# Shaping a nanobody against sporulation protein YqfC

A lone tyrosine is the only aromatic residue in this binding site, set among lysines and small or aliphatic side chains that lie mostly on β-strands. The target is sporulation protein YqfC from a Clostridiales bacterium, possibly just one domain of it, and the binder is a nanobody. Every structure and ranking here is a computer prediction, and none has been measured.

Target sequence: MFDKIKNLQIFTTGKELRDRVNEHWIQIEGRRKLVLENCKKVLYCDDNEVRLQSDFVVKITGTSLELKSLCNDYMAVVGYIRQIEFES

Starting nanobody: QVQLVESGGGSVQAGGSLRLSCAASGNIKHILMMGWFRQAPGKEREGVAALVRVLGKTYYADSVKGRFTVSLDNAKNTVYLQMNSLKPEDTALYYCAAAFNFDLAKLLGPDEYDYWGQGTQVTVSA

Residues are numbered sequentially along each chain, not by an antibody scheme.

At the start, the nanobody's CDR1 places H30 against target Y44 and L32 across target V42, Y44 and C45. In CDR2, V54 touches target C45, L55 rests on target L67, K68, S69 and M75, and K57 hydrogen-bonds to target S69. CDR3 residues 101 to 104 follow the target strand from L43 back to K40. Each round tries one or more swaps on the current lead, the best design so far.

## Round 1: F102G

Swapping F102 in CDR3 for glycine ranks far lower. The phenylalanine lies against target V42 and shares a backbone hydrogen bond with it, whereas the glycine variant has no reliably modelled placement. Glycine can make the same bond, but it offers no side chain to pack and probably leaves the loop too flexible. The starting design remains the lead.

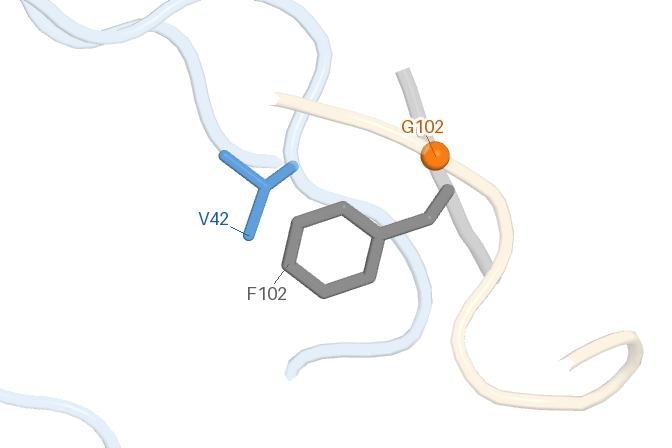
F102G beside target V42, with the old side chain in gray, the new one in orange and target residues in blue. Throughout, dashed lines are the polar contacts of just the one model drawn; a bond that most other predictions lack is treated as absent in the text.

## Round 2: F102Y

Tyrosine at the same position also ranks far lower and is dropped. Again, no convincing complex emerges to replace the contacts with target V42. The only addition is a hydroxyl, so the ring may sit where there is no room or partner for a polar tip.

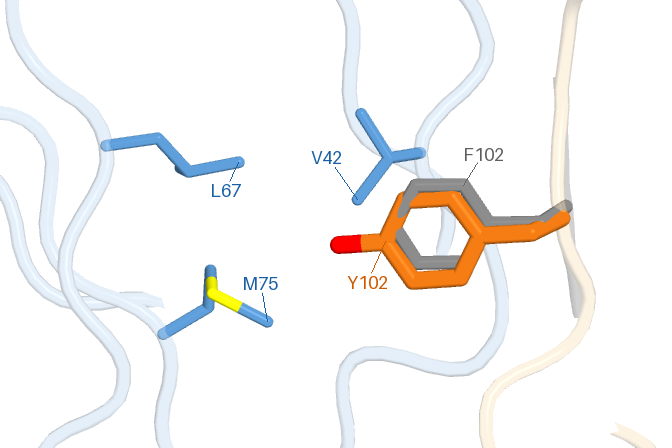
F102Y with target V42, L67 and M75.

## Round 3: F102V

With valine at 102, the design ranks higher and becomes the current lead. V102 keeps both the backbone bond and the packing with target V42. Elsewhere, binder L32 loses target C45 and binder N101 eases off target L43, so the contacts do not explain the gain. One possibility is that valine, branched at its β-carbon, favors the extended backbone needed to pair with a strand.

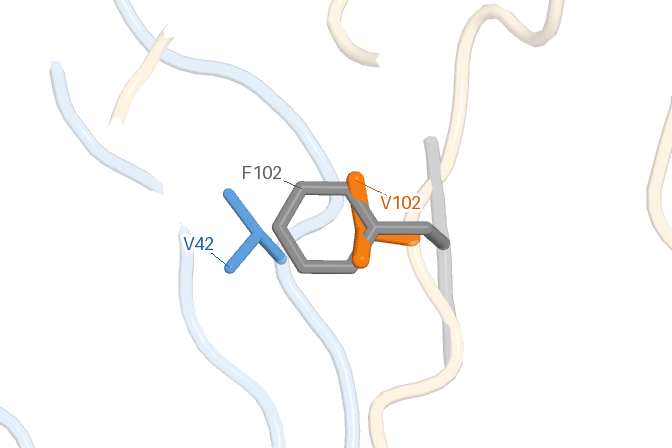
F102V next to target V42.

## Round 4: L104I

The CDR3 swap L104I ranks lower, so leucine stays. Both isomers touch target C39 and K40 and bond to the K40 backbone. The contacts give no reason for the drop, though moving the branch closer to the backbone may make for a poorer fit here.

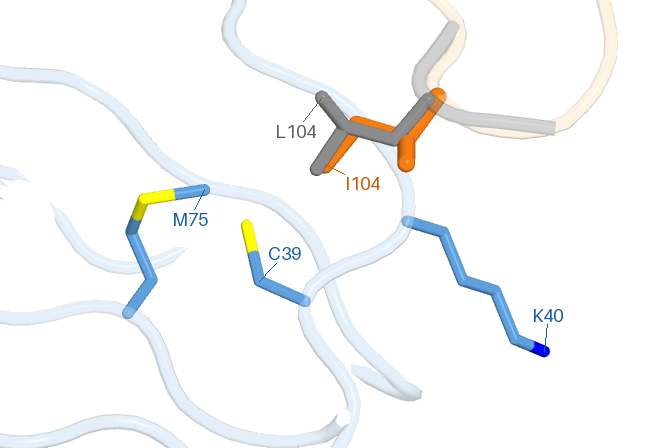
L104I among target C39, K40 and M75.

## Round 5: L32F and N101V

Pairing L32F in CDR1 with N101V in CDR3 sends the design far lower, and neither is kept. In the lead, L32 nestles against target V42 and Y44, while N101 only grazes target V42 and L43. The variant's position on the target is uncertain. A ring could crowd the space at 32, but either swap could be responsible.

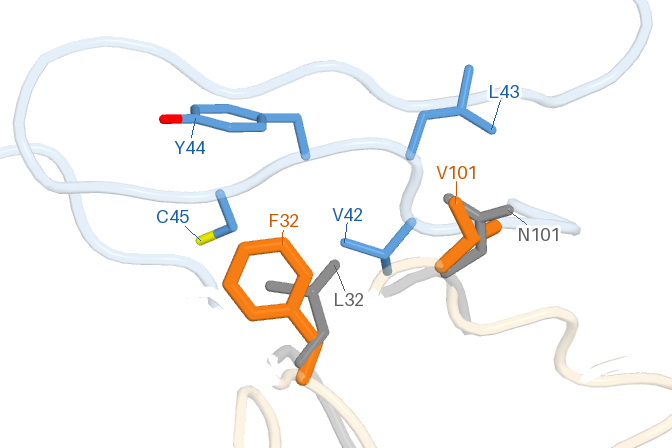
L32F and N101V with target V42, L43, Y44 and C45.

## Round 6: L104F

Phenylalanine at 104 ranks higher, giving a new lead. It retains the backbone bond and packing with target K40, and trades leucine's contact with target C39 for target V42 and M75. The broad ring plausibly covers these nonpolar side chains better than leucine does.

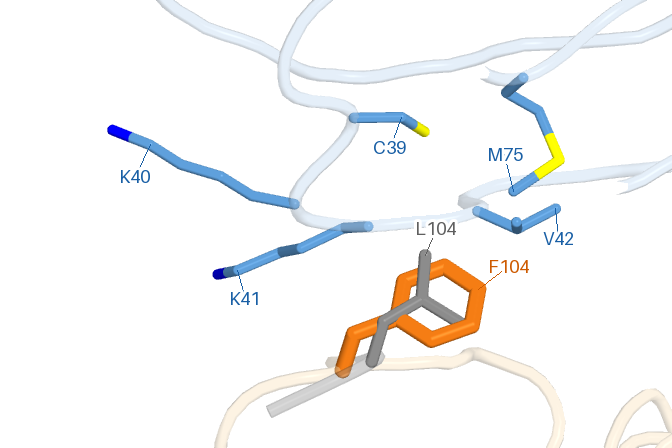
L104F with target C39, K40, K41, V42 and M75.

## Round 7: L55E and N101T

The combination of L55E in CDR2 and N101T ranks lower and is set aside. Leucine spans target L67, K68, S69 and M75, but glutamate holds only S69, with no salt bridge to the nearby lysine. Binder V54 shifts from target C45 to L67, and T101 settles against target L43. Putting a charge on a largely nonpolar patch is the likelier cost, although the swaps are not tested separately.

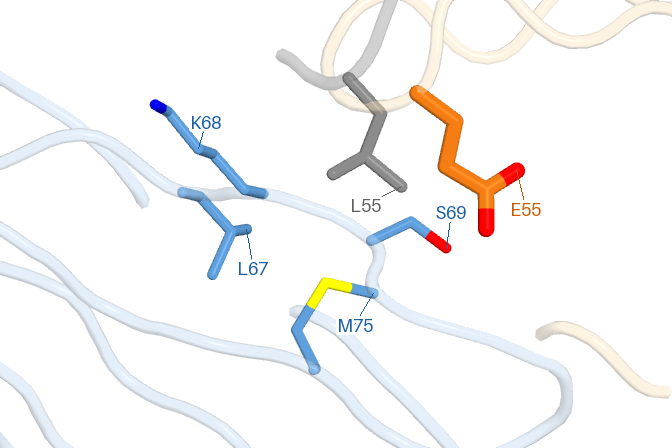
L55E with target L67, K68, S69 and M75.

## Round 8: H30R and N101E

Together, H30R in CDR1 and N101E rank higher, and both enter the lead. Arginine still leans on target Y44 but gives up histidine's hydrogen bond to it. Glutamate packs against target L43, which asparagine only brushed, and binder L32 regains target C45. Long charged side chains can pack through their carbon stems while their tips stay in water, which may help here. The credit belongs to the pair.

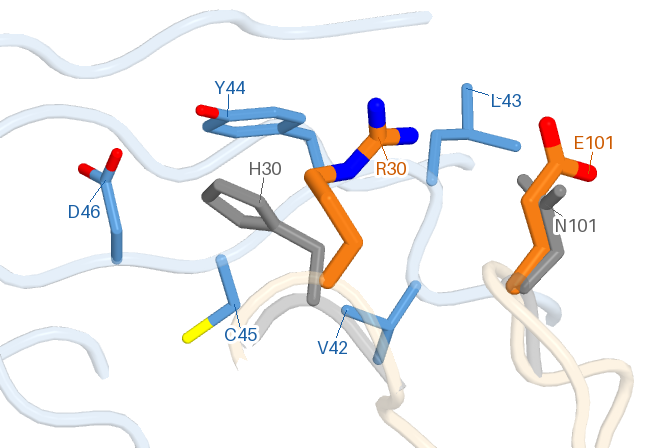
H30R and N101E with target V42, L43, Y44, C45 and D46.

## Round 9: V52I

V52I in CDR2 leaves the ranking about level. Neither residue makes lasting contact with the target. Binder F104 picks up target C39 and K41, but these extra contacts bring no predicted benefit, and valine is retained.

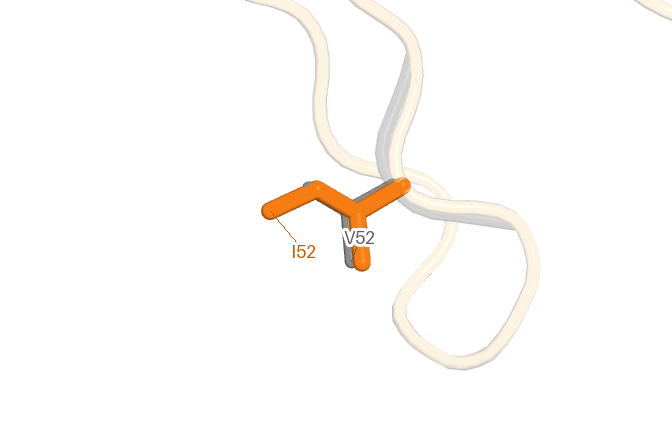
V52I, with no target residue close enough to draw.

## Round 10: M34Y

Changing M34 in CDR1 to tyrosine makes little difference to the rank. Like methionine, the ring finds no steady partner on the target, so the added aromatic surface appears to go unused. The lead keeps M34.

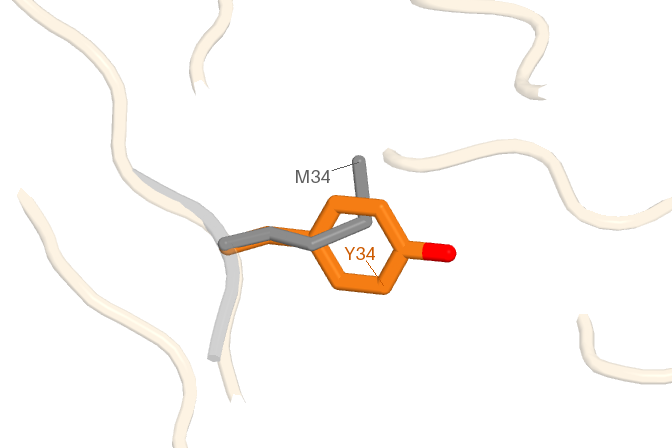
M34Y, with no target residue in range.

## Round 11: G109L

G109L, farther along CDR3, ranks about the same and is not adopted. Neither glycine nor leucine engages the target. Unlike position 102, this spot seems to accept a sizeable change in bulk and flexibility.

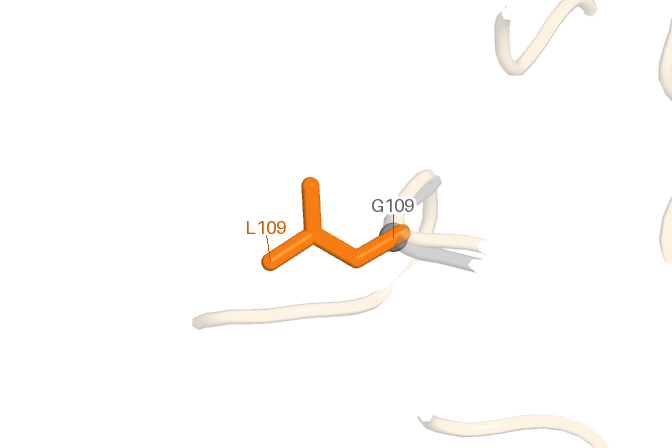
G109L, with no target residue near enough to show.

## Round 12: L32F and F100I

The design ranks lower when L32F is joined by F100I in CDR3, and both are discarded. F32 touches target Y44 and C45 but loses V42, which leucine reaches. Position 100 only skims target L43 before and after. The visible loss points to position 32, though F100I could also alter how the loop is supported.

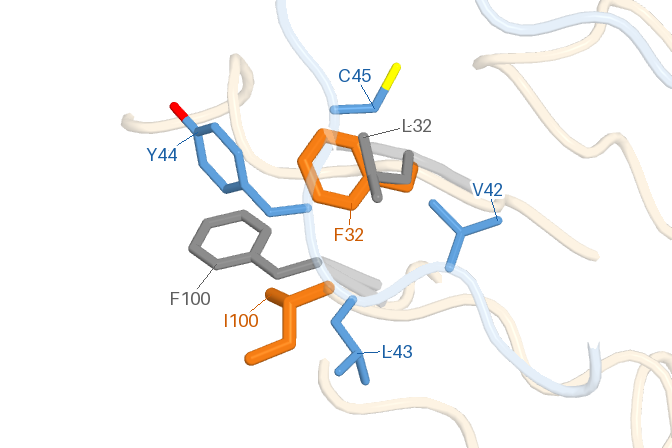
L32F and F100I with target V42, L43, Y44 and C45.

## Round 13: I28V

Trimming I28 in CDR1 to valine holds the rank roughly steady. Neither side chain stays in touch with the target, so the missing methyl group has no contact to lose. The lead is unchanged.

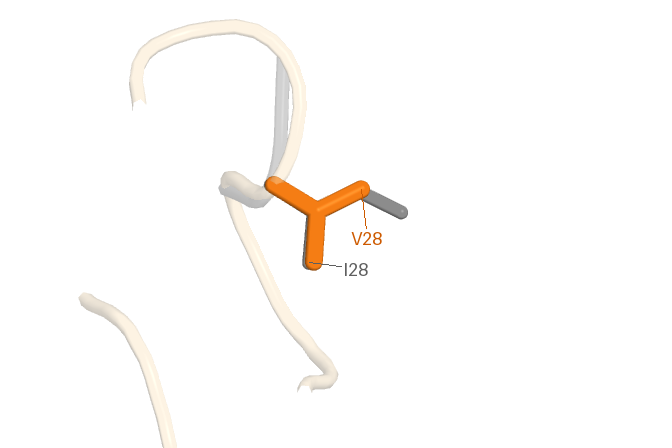
I28V, with no target residue within drawing distance.

## Round 14: V102I

Isoleucine at 102 ranks on a par with valine, which stays in the lead. It preserves the backbone bond and packing with target V42. Both residues are nonpolar and β-branched, consistent with the idea that this shape suits strand pairing.

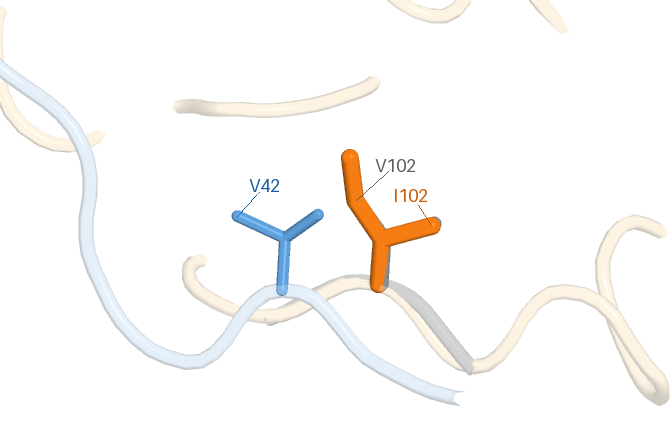
V102I against target V42.

## Round 15: L55I

For L55I, the result is a near tie, and leucine is kept. Isoleucine covers the same target residues, L67, K68, S69 and M75. This patch seems to care little where a nonpolar side chain of this size branches.

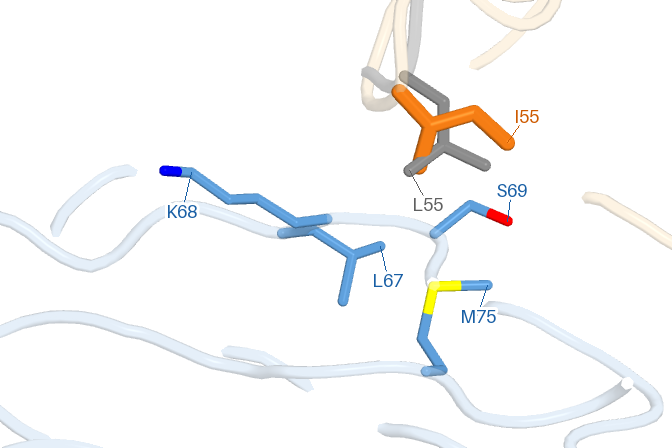
L55I with target L67, K68, S69 and M75.

## Round 16: F104Y

F104Y ranks lower and does not carry forward. Tyrosine keeps the backbone bond to target K40 and the packing on K40 and M75, but loses target V42. A salt bridge appears between binder D103 and target K41, yet the design still falls behind. The hydroxyl may pull the ring out of its best nonpolar seat.

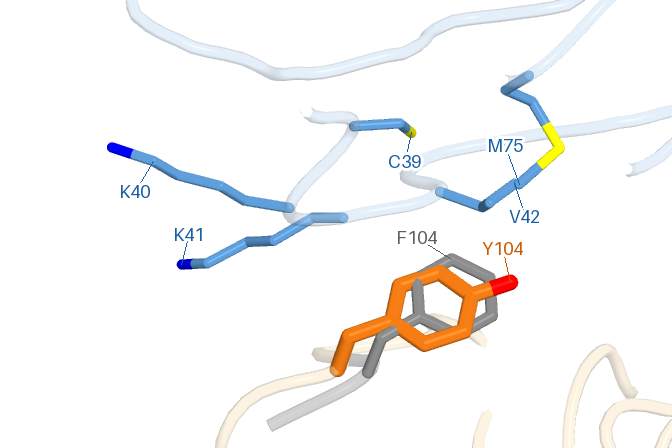
F104Y with target C39, K40, K41, V42 and M75.

## Round 17: L32I and F104L

Combining L32I with a return to leucine at 104 ranks lower, leaving the lead as it is. I32 holds target V42 and Y44 but misses C45. L104 keeps its K40 contacts and falls back to target C39, releasing V42 and M75. Round 6 suggests that losing the ring is costly in itself, so the effect of L32I remains unclear.

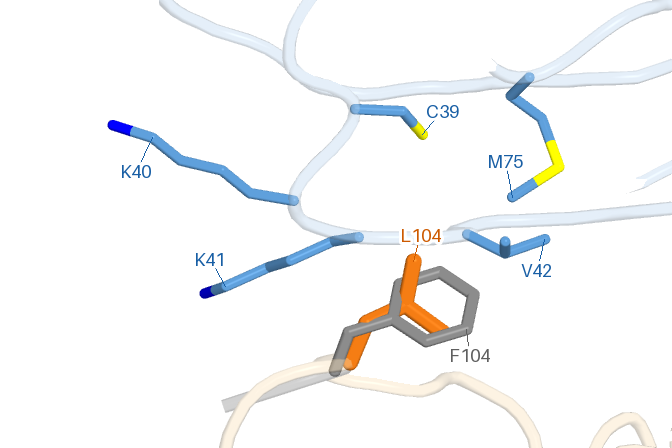
F104L with target C39, K40, K41, V42 and M75.

## Round 18: L55S

Serine at 55 ranks far lower and is rejected. Where leucine covers target L67, K68, S69 and M75, serine scarcely reaches S69. Binder V54 moves from target C45 toward K68 and M75, while binder L32 loses target Y44 and binder K57 no longer packs against target S69. These wider shifts suggest that nonpolar bulk at 55 helps seat the whole nanobody.

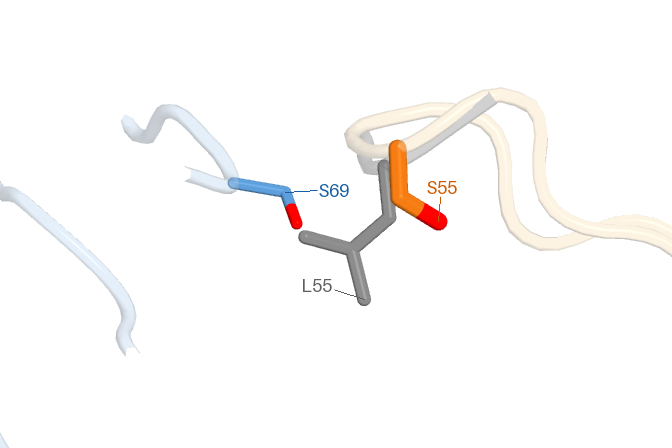
L55S near target S69, with the old binder laid onto the new pose.

## Round 19: F104E

Glutamate at 104 drops the design far lower, so phenylalanine stays. The backbone bond to target K40 disappears along with the packing on V42 and M75, leaving only a faint touch on K40. Binder L32 also loses target C45. Although target lysines are close, no salt bridge forms, and the position evidently favors nonpolar coverage over charge.

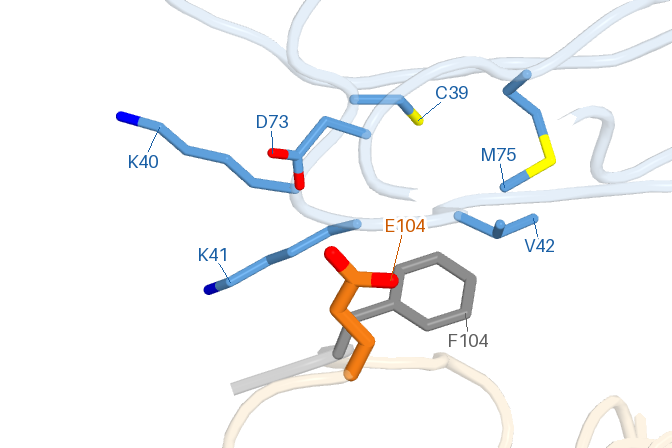
F104E with target C39, K40, K41, V42, D73 and M75.

## The resulting design

The best design is the lead from round 8, carrying H30R, N101E, F102V and L104F. It ranks far higher than the start, and its interface is predicted with confidence.

Final nanobody: QVQLVESGGGSVQAGGSLRLSCAASGNIKRILMMGWFRQAPGKEREGVAALVRVLGKTYYADSVKGRFTVSLDNAKNTVYLQMNSLKPEDTALYYCAAAFEVDFAKLLGPDEYDYWGQGTQVTVSA

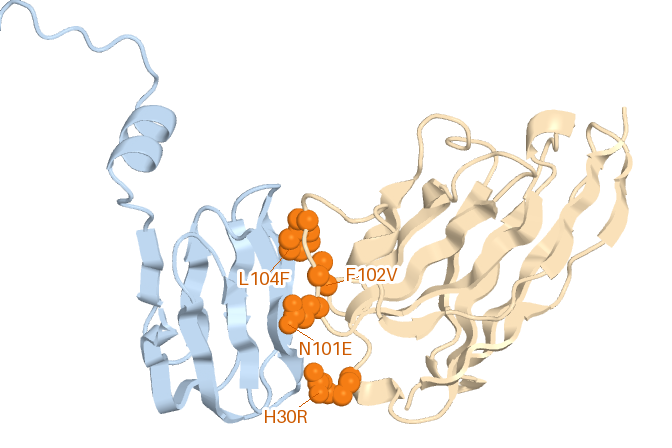
The whole final complex, with the target in pale blue, the binder in pale orange and the side chains that differ from the start as orange spheres.

## What this target wants from a binder

The predictions favor a CDR3 that bonds backbone to backbone with target K40 and V42. Binder position 102 does best with valine or isoleucine, and poorly with glycine or tyrosine. Position 104 prefers phenylalanine, spread over target K40, V42 and M75. Leucine, isoleucine and tyrosine are less favored there, and glutamate is the one to avoid most.

In CDR2, the predictions favor leucine or isoleucine at 55 to cover target L67, K68, S69 and M75. Serine should be avoided, and probably glutamate too. In CDR1, leucine at 32 is the safest choice for target V42, Y44 and C45, though its replacements appear only alongside other swaps. R30 and E101 are favored as a pair, resting on target Y44 and L43.

The swaps at binder positions 28, 34, 52 and 109, which lack steady target contacts, offer no predicted gain. Modelled binding appears to rest mainly on strand pairing and well-fitted nonpolar side chains.